Nanobody mutations against a bacterial DUF4031 domain-containing protein

The chemical problem at this site is to cover greasy side chains without stranding the polar groups between them. The target, a bacterial DUF4031 domain-containing protein, presents a tyrosine, a tryptophan and two methionines among glutamines, charged residues and loop backbone. A binder that displaces water here has to fit the former and offer hydrogen bonds to the latter. All structures and outcomes described here are computed, with scores taken at the modelled interface, and none is measured.

Target sequence: MAVYVDDIYKHPIGQYGRMKMSHLIADTREELLAMVDKIGVQRKWIQSFDSPREHFDIAMAKRELAIKHVAIEISYRDMAEKTRTRTYEGKTQIY

Starting nanobody (VHH) sequence: EVQLQASGGGFVQPGGSLRLSCAASGSTFSSDYIGWFRQAPGKEREFVSAINVRSSGTSYYADSVKGRFTISRDNSKNTVYLQMNSLRAEDTATYYCAPPPPSDDADEYDYWGQGTQVTVSS

Predicted structure:
Amino acid sequence: MAVYVDDIYKHPIGQYGRMKMSHLIADTREELLAMVDKIGVQRKWIQSFDSPREHFDIAMAKRELAIKHVAIEISYRDMAEKTRTRTYEGKTQIY
Amino acid sequence: EVQLQASGGGFVQPGGSLRLSCAASGSTFSSDYIGWFRQAPGKEREFVSAINVRSSGTSYYADSVKGRFTISRDNSKNTVYLQMNSLRAEDTATYYCAPPPPSDDADEYDYWGQGTQVTVSS
């Protein structure tokens, strides 16, 4: 069971002026939510809730914190493949 | 890269309305939340509203503007709108649109573009 961050910040679609972002996903919702709690991202910003693409967008500083908490770095292509083919079932409710 | 431009500010009497625009220059939004912050002279920049522009349309509002402001999107124009009704003197501020990633904490942003001035005065 793992948490992943991608490298979309290297591409124009992950860049908004000087602000850059990465996607954060996990194998389960429980791991995803635990990671955002550790790195100080509010759970309410969750994207694509209850779907294979369930994720967060995170800033570069938060990406570095996630890696320090053992998130695995992958390419955005690998992340797209992971989310396209997976079965995903979350057990934690988001309020 | 995608750049955001805020516009639509002006002078208005208390009780009046304005609509602000945040237009993206670029092909499409890659992230799903665009937000608004505001800063009055001598005050900290504060969260106003945010909307998910891709899938859900989920919207958030600061308590001080709930029921008076409505955030919306027009993805065909890559534009987010903030409809401000029942304006009050305390709504006077420079309004900024904020890029992804989303946050309601202004300290999470290390760059701000030019804002648009809203002045509510008798």
């Amino acid at each position: 069971m793992a948490v992943y961050v991608d490298d979309i910040y290297k591409h124009p679609i992950g860049q908004y002026g000087r602000m850059k972002m990465s996607h954060l996903i996990a194998d389960t919702r429980e791991e995803l939510l635990a990671m955002v709690d550790k790195i100080g991202v509010q759970r309410k910003w969750i994207q694509s809730f209850d779907s294979p693409r369930e994720h967060f967008d995170i800033a570069m500083a938060k990406r570095e914190l996630a890696i320090k908490h053992v998130a695995i770095e992958i390419s955005y292509r690998d992340m797209a493949e992971k989310t396209r083919t997976r079965t995903y079932e979350g057990k934690t409710q988001i309020y | 890269e995608v750049q955001l431009q805020a516009s639509g500010g002006g002078f208005v009497q208390p009780g009046g309305s304005l609509r602000l625009s945040c237009a993206a220059s670029g092909s499409t939004f890659s992230s799903d939340y665009i937000g608004w912050f505001r800063q009055a002279p001598g005050k900290e920049r504060e969260f106003v509203s945010a909307i998910n522009v891709r899938s859900s349309g989920t919207s958030y509002y600061a308590d001080s503007v709930k029921g008076r402001f409505t955030i919306s999107r027009d993805n065909s124009k890559n534009t987010v709108y903030l409809q401000m009704n029942s304006l009050r003197a305390e709504d006077t501020a420079t309004y900024y649109c904020a890029p992804p990633p989303p946050s309601d904490d202004a300290d999470e942003y290390d760059y701000w573009g030019q804002g648009t001035q809203v002045t509510v005065s008798s």

Numbering runs sequentially along each chain and follows no antibody scheme. Each mutant is made from the template, meaning the best design so far, and compared with it. Mutations are always in the nanobody.

The starting template uses CDR1 to reach the target's Ile13, Tyr16, Gln47 and Asp57, and framework residues Phe47 and Tyr60 to cover the target's Trp45. Four consecutive CDR3 prolines, Pro99 to Pro102, lie across the target's Tyr16, two methionines and Trp45.

The first mutant has isoleucine in place of Ser31, histidine in place of Tyr33, lysine in place of Pro101 and histidine in place of Pro102. Predicted affinity decreases sharply. In the template, Ser31 hydrogen-bonds to the target's Asp57, Tyr33 and Pro102 rest on its Trp45, and Pro101 fits against its Met21 and residues 57 to 59. Losing a hydroxyl and putting a long, charged chain in a compact space could both be costly. The mutant cannot be placed reliably on the target, so its new contacts are unknown.

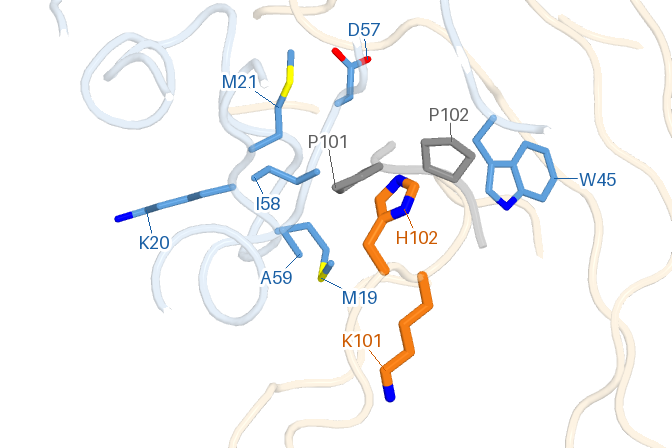
Lysine in place of Pro101 and histidine in place of Pro102, overlaid on the template's pose near the target's Met21, Trp45 and Asp57, with old side chains gray, new ones orange and target residues blue. The close-ups each come from a single predicted structure, whose polar contacts are dashed; only those that persist from model to model count as bonds in the text.

With alanine in place of Glu108 in CDR3, predicted binding is greatly reduced. The glutamate forms a salt bridge with the target's Lys62, which a methyl group cannot do, and the model no longer settles on a binding position. This lone change suggests that an acidic group is useful here.

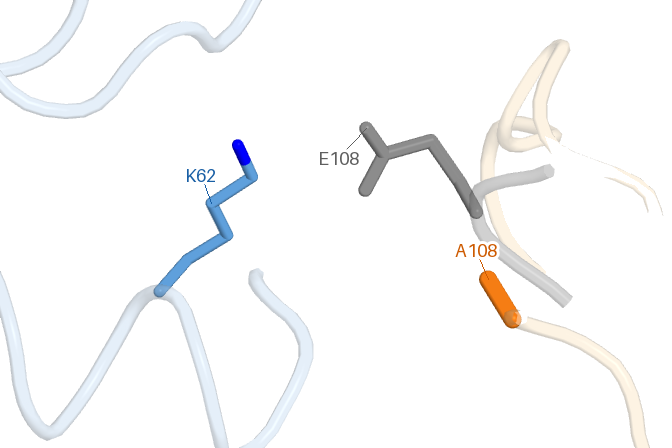
Alanine in place of Glu108, overlaid on the template's pose beside the target's Lys62.

A mutant with asparagine in place of Asp32, glycine in place of Pro101, alanine in place of Pro102 and glycine in place of Ser103 is inferior by the score. Asp32 lies against the target's Gln47, the prolines cover its Met21 and Trp45, and Ser103 only grazes Trp45. The three CDR3 changes remove packing surface and stiffness together, which may be why no dependable complex emerges.

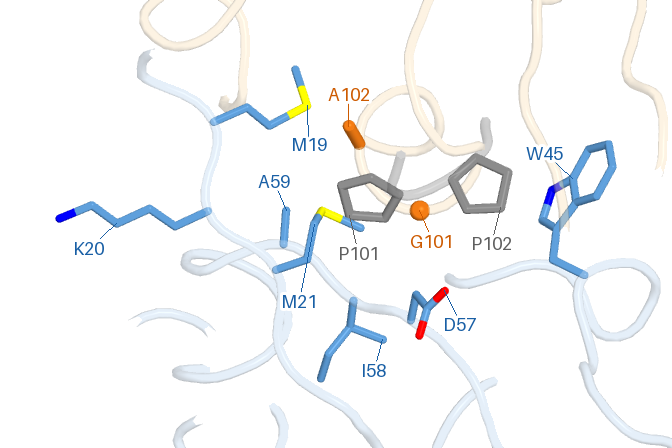
Glycine in place of Pro101 and alanine in place of Pro102, near the target's Met21, Trp45 and Asp57.

Arginine in place of Pro99, on its own, decreases predicted affinity. The proline ring sits against the target's Tyr16 and Met19, while arginine is long, flexible and charged. The resulting pose is uncertain, so all that can be said is that arginine does not suit this loop as it stands.

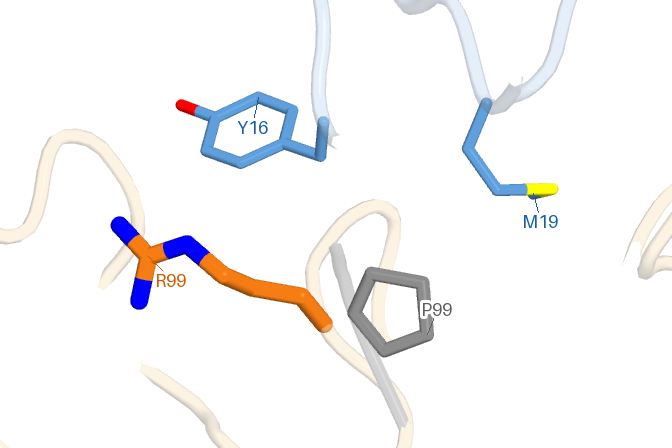
Arginine in place of Pro99, with the target's Tyr16 and Met19.

The next mutant combines lysine in place of Ser30, alanine in place of Pro100, asparagine in place of Asp104 and arginine in place of Tyr111. It is far inferior by the score. In the template, Ser30 hydrogen-bonds to the target's Tyr16 and Ile13 backbone, Pro100 touches Tyr16, Asp104 pairs with the target's Lys44, and Tyr111 leans on its Arg18. The mutant has no trustworthy pose. Removing an acid and adding two bases plausibly works against a surface that already carries lysine and arginine.

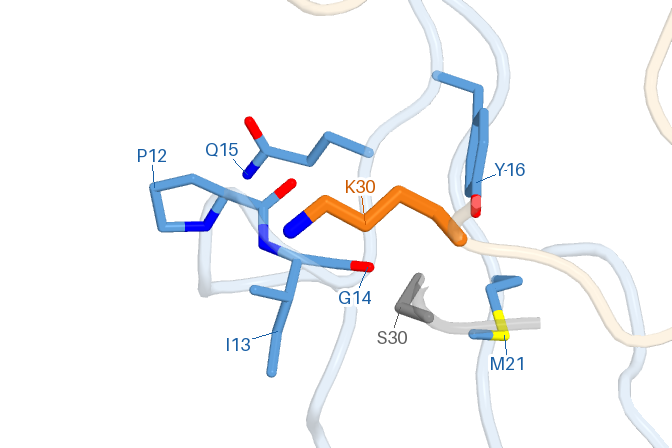
Lysine in place of Ser30, overlaid on the template's pose near the target's Ile13, Gln15 and Tyr16.

Glycine in place of Ser31, tryptophan in place of Pro100, glycine in place of Ser103 and histidine in place of Tyr111 together reduce predicted binding severely. Glycine has no hydroxyl for the target's Asp57, and tryptophan brings a large double ring to where a proline meets the target's Tyr16. Either could matter, but the mutant's placement is too doubtful to tell.

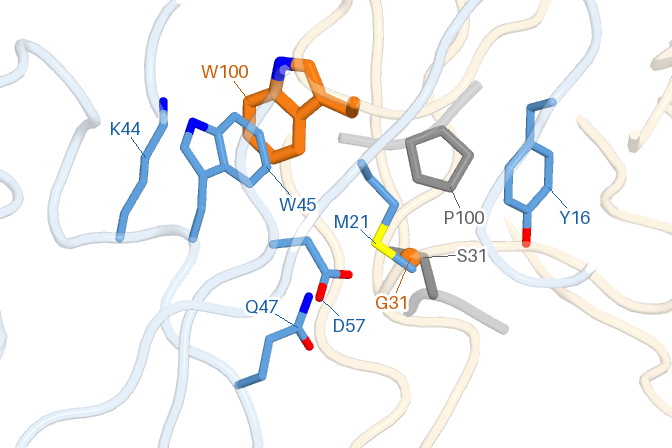
Tryptophan in place of Pro100 and glycine in place of Ser31, overlaid on the template's pose near the target's Tyr16, Trp45 and Asp57.

Predicted affinity decreases with leucine in place of Ser30, histidine in place of Asp32, methionine in place of Tyr33 and leucine in place of Pro101. The set strips CDR1 of the hydroxyl that bonds to the target's Ile13 backbone and the ring that lies on its Trp45 and Gln47. No clear binding mode is found, and the added hydrophobic chains apparently do not make up for those losses.

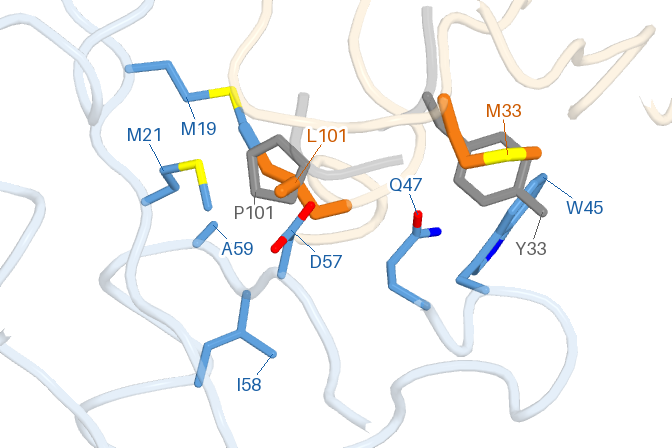
Leucine in place of Pro101 and methionine in place of Tyr33, near the target's Met21, Trp45 and Gln47.

Another mutant carries threonine in place of Phe29, valine in place of Pro99, lysine in place of Pro102 and phenylalanine in place of Tyr111. Predicted binding is much reduced. Phe29 only brushes the target's Tyr16, and position 111 keeps its ring, so suspicion falls more naturally on the prolines that cover the target's Tyr16, Met19 and Trp45. With four changes and an unresolved pose, that remains a guess.

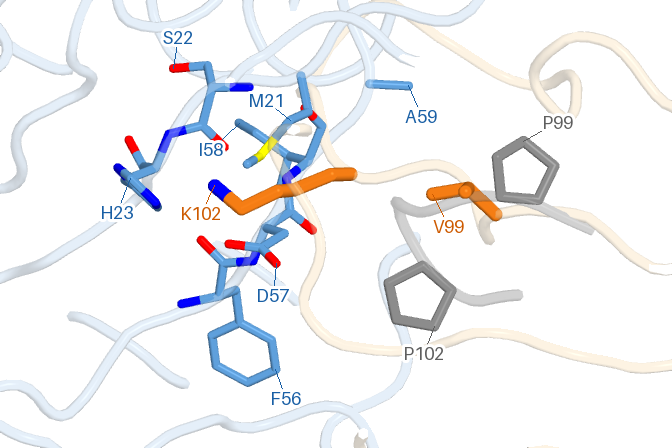
Lysine in place of Pro102 and valine in place of Pro99, overlaid on the template's pose near the target's Met21, His23 and Asp57.

Valine in place of Pro101 alone is inferior by the score. Proline here meets the target's Met21, Asp57, Ile58 and Ala59. Valine is similarly small and nonpolar but lacks the ring that restrains the backbone, and the complex becomes ill-defined. Loop shape, given these particular neighbours, is a likelier cause than side-chain chemistry.

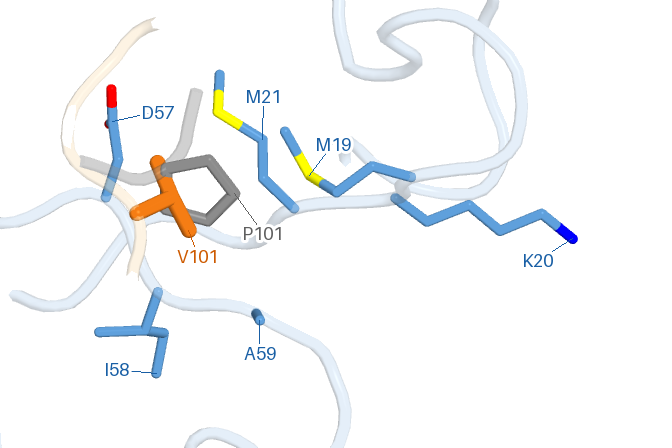
Valine in place of Pro101, near the target's Met21, Asp57, Ile58 and Ala59.

Proline in place of Ala106 in CDR3 reduces predicted binding. The alanine has no lasting contact with the target, and the mutant yields no reliable pose, so contacts do not explain the result. An extra backbone constraint may distort the loop.

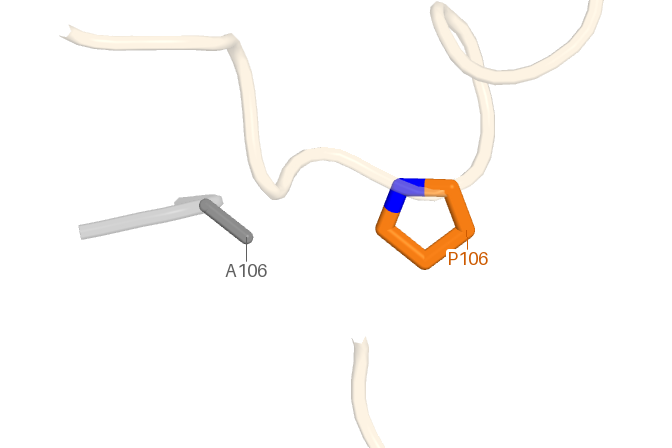
Proline in place of Ala106, overlaid on the template's pose, with no target residue near enough to draw.

With isoleucine in place of Phe29, valine in place of Pro101, tryptophan in place of Ser103 and tryptophan in place of Tyr111, predicted affinity decreases. Larger rings might in principle extend the contacts of position 103 with the target's Trp45 and position 111 with its Arg18. The model gives no firm arrangement in which they do, and the set includes a valine that is already unfavorable alone.

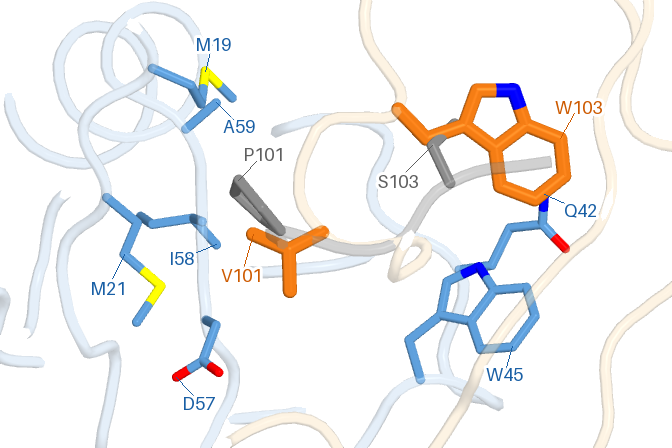
Valine in place of Pro101 and tryptophan in place of Ser103, near the target's Met21, Gln42 and Trp45.

Aspartate in place of Tyr33, aspartate in place of Pro102, lysine in place of Ser103 and arginine in place of Tyr111 give a mutant that is markedly inferior by the score. Three of these positions touch the target's Trp45 and the fourth its Arg18. Where the mutant would sit is unclear, but ringing an indole with charges and facing one arginine with another are both plausible penalties.

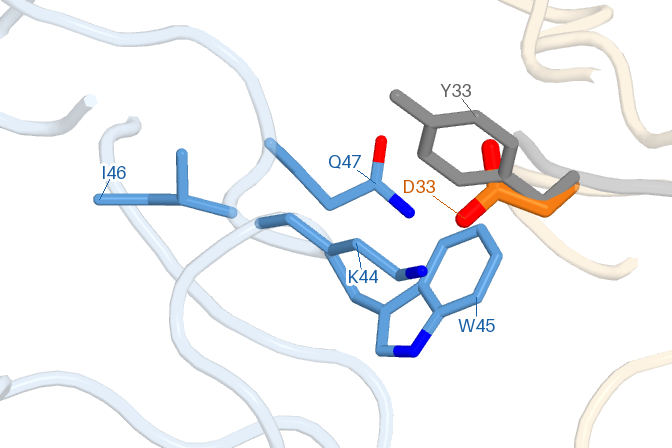
Aspartate in place of Tyr33, overlaid on the template's pose near the target's Lys44, Trp45 and Gln47.

The next mutant has arginine in place of Pro99, glycine in place of Pro100, valine in place of Pro101 and glycine in place of Asp110. Predicted affinity increases greatly, and this becomes the template. The nanobody shifts on the target. Val101 now packs against the target's Tyr16, Met21 and Asp57, whereas Arg99 only skims Tyr16 and the glycines lightly touch Tyr16 and Met19. In CDR1, Phe29 settles onto the target's Gln15 and Tyr16, and Ser30 gains a backbone-to-backbone hydrogen bond with its Ile13. Framework Val2 gives up its contacts with target residues 15 to 17.

Arg99 and Val101 each lower the score when introduced alone, so the gain depends on the combination. The glycines may give the loop the freedom and room to reseat itself, although neither is added in isolation.

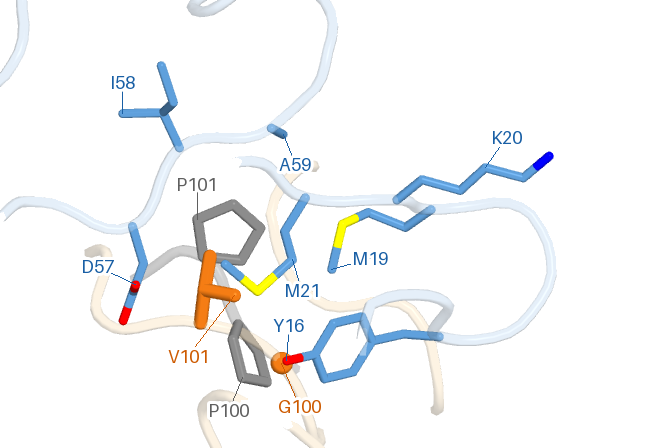
Valine in place of Pro101 and glycine in place of Pro100, near the target's Tyr16, Met19, Met21 and Asp57.

On this template, alanine in place of Gly100 reduces predicted binding drastically. Glycine makes only faint contact with the target's Tyr16 and Met19, yet one added methyl leaves the model without a convincing pose. The remodelled loop probably needs either the clearance or a backbone conformation that glycine adopts easily.

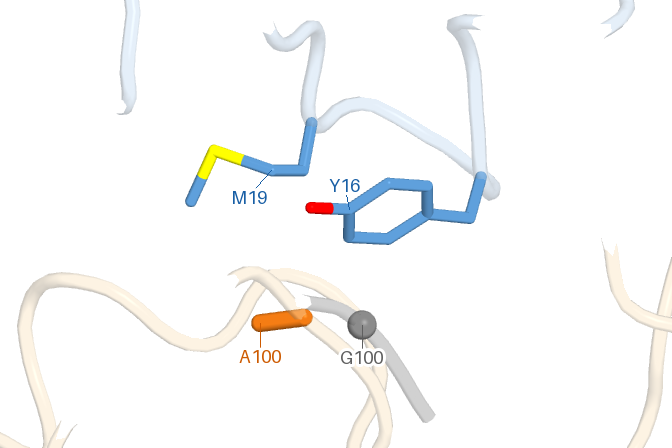
Alanine in place of Gly100, with the target's Tyr16 and Met19.

A mutant with alanine in place of Gly100, alanine in place of Val101, serine in place of Pro102 and glutamate in place of Asp107 is far inferior by the score. It trims the valine that meets the target's Tyr16 and Met21 and the proline that meets its Trp45, Gln47 and Asp57, while Asp107 merely borders its Met19. The pose is again indeterminate. Ala100 alone causes a large drop, so little can be inferred about the other three.

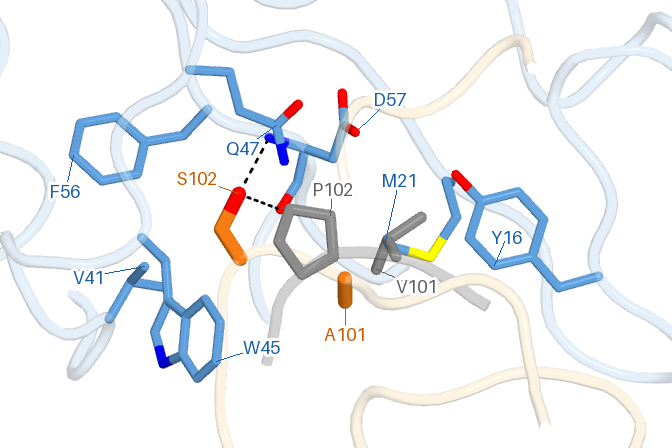
Serine in place of Pro102 and alanine in place of Val101, near the target's Tyr16, Met21, Trp45 and Asp57.

Aspartate in place of Glu108 improves predicted binding, and the mutant is carried forward as the template. In the shifted pose, glutamate lies against the target's Ala59 and hydrogen-bonds to its backbone. Aspartate, one methylene shorter, only grazes the target's Ala59 and Met19, while Ser31 gains packing against its Met21. The local contacts do not explain the improvement. Keeping the charge on a shorter chain may let the rest of the interface seat better.

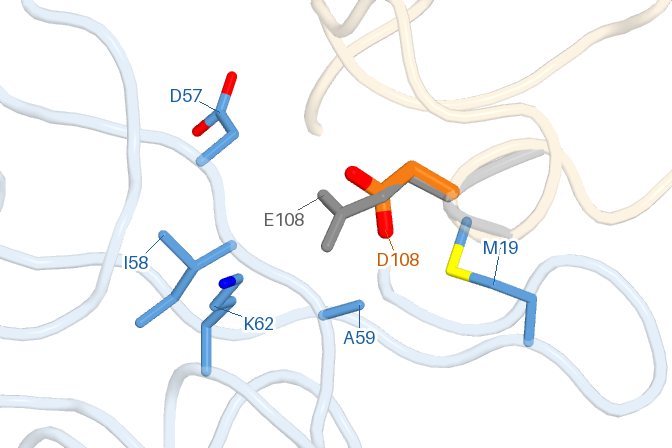
Aspartate in place of Glu108, near the target's Met19, Ala59 and Lys62.

With tryptophan in place of Gly110, predicted affinity decreases steeply. The indole does pack on the target's Met19, which glycine hardly reaches, and Ser27 and Phe29 pick up contacts around the target's Tyr16. However, Ser30 loses a hydrogen bond to the target's His23, and Ser31 loses both its backbone hydrogen bond to Tyr16 and its packing on Met21. The bulk seems to displace CDR1, trading well-placed polar bonds for less valuable surface contact.

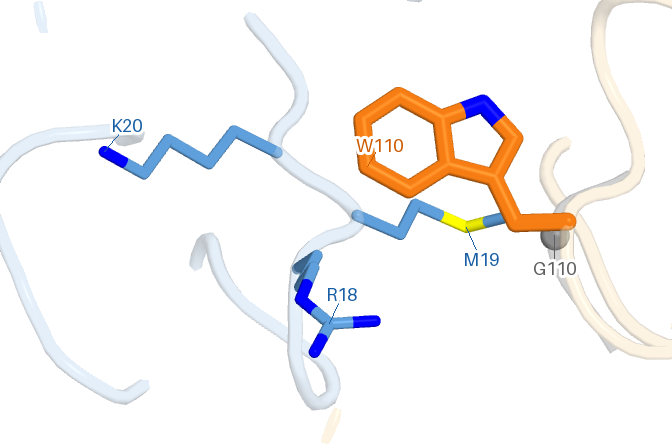
Tryptophan in place of Gly110, with the earlier nanobody overlaid on the new pose beside the target's Arg18, Met19 and Lys20.

Serine in place of Tyr33 is inferior by the score. Tyrosine both lies against the target's Gln47 and hydrogen-bonds to it, whereas serine keeps no steady contact, presumably because its hydroxyl falls short. CDR2 partly compensates, with Ala50 touching the target's Trp45 and Asn52 bonding to Gln47, but framework Tyr60 loses its hydrogen bond to the target's Lys44 backbone.

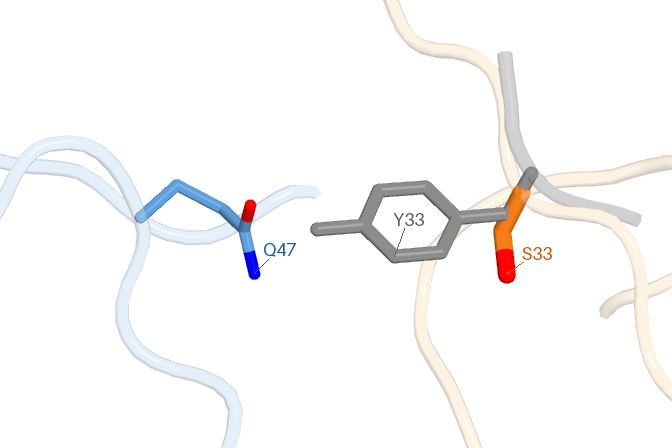
Serine in place of Tyr33, with the target's Gln47.

Arginine in place of Phe29, threonine in place of Ser31, tyrosine in place of Arg99 and aspartate in place of Ser103 together reduce predicted binding. Arg29 lies along the target's Ile13 and Tyr16 and bonds to its Gln15 backbone. Thr31 keeps the serine's hydrogen bonds but no longer packs on the target's Met21. Tyr99 makes firmer contact with Tyr16, and Asp103 and Ala50 with the target's Trp45. These contacts do not readily explain the decline, though the lost phenyl ring, the lost Met21 contact or a charge against Trp45 could contribute.

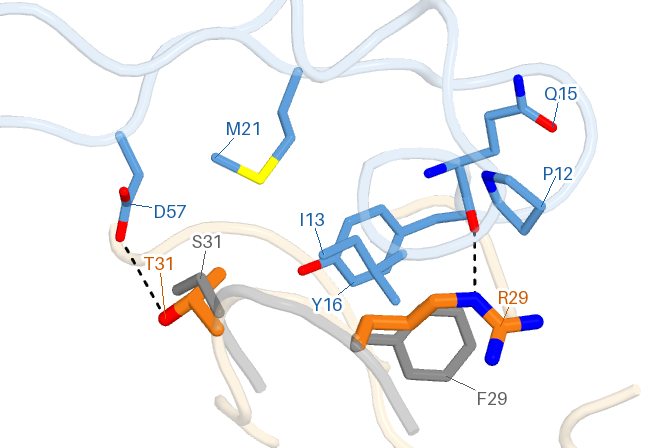
Arginine in place of Phe29 and threonine in place of Ser31, near the target's Ile13, Gln15, Tyr16 and Asp57.

The best design overall has arginine in place of Pro99, glycine in place of Pro100, valine in place of Pro101, aspartate in place of Glu108 and glycine in place of Asp110, all in CDR3. It is far superior to the start by the score, and its interface is predicted with confidence.

Final sequence: EVQLQASGGGFVQPGGSLRLSCAASGSTFSSDYIGWFRQAPGKEREFVSAINVRSSGTSYYADSVKGRFTISRDNSKNTVYLQMNSLRAEDTATYYCARGVPSDDADDYGYWGQGTQVTVSS

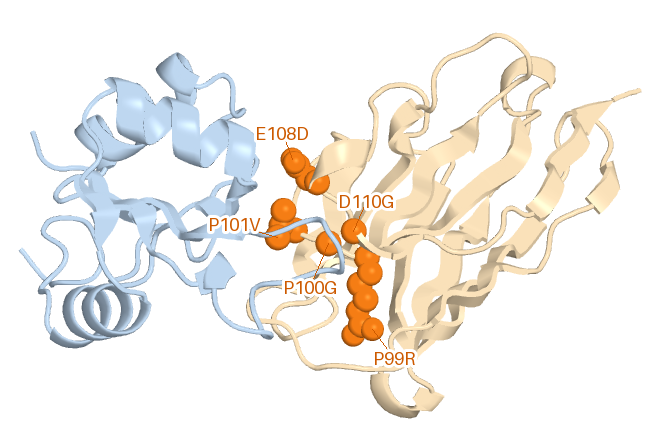
The whole final complex, with the target pale blue, the nanobody pale orange and the side chains that differ from the start as orange spheres.

The predictions favor a binder that covers both of the site's main aromatic residues and keeps hydrogen bonds around them. The target's Tyr16 is met by the rings of Phe29 and Tyr111 and by compact, nonpolar Val101, which also reaches the target's Met21. Its Trp45 is covered by Phe47, Tyr60, Pro102 and Asp104, the last of which hydrogen-bonds to the target's Gln42. Small hydroxyl residues suit positions 30 and 31, where serines bond to the target's His23 and Asp57 and, through their backbones, to Ile13 and Tyr16. Position 33 does better with a tyrosine that reaches the target's Gln47 than with a short serine.

In the remodelled CDR3, the predictions favor glycine at 100 and 110 and a short acid at 108, even though these residues hardly touch the target. They disfavor even a methyl at 100, bulk at 110, proline at 106 in the starting loop, and sets of mutations that crowd new charges around the target's Trp45. Positions 99 to 101 are best judged together with 110, since mutations that score poorly alone can belong to a better-scoring loop.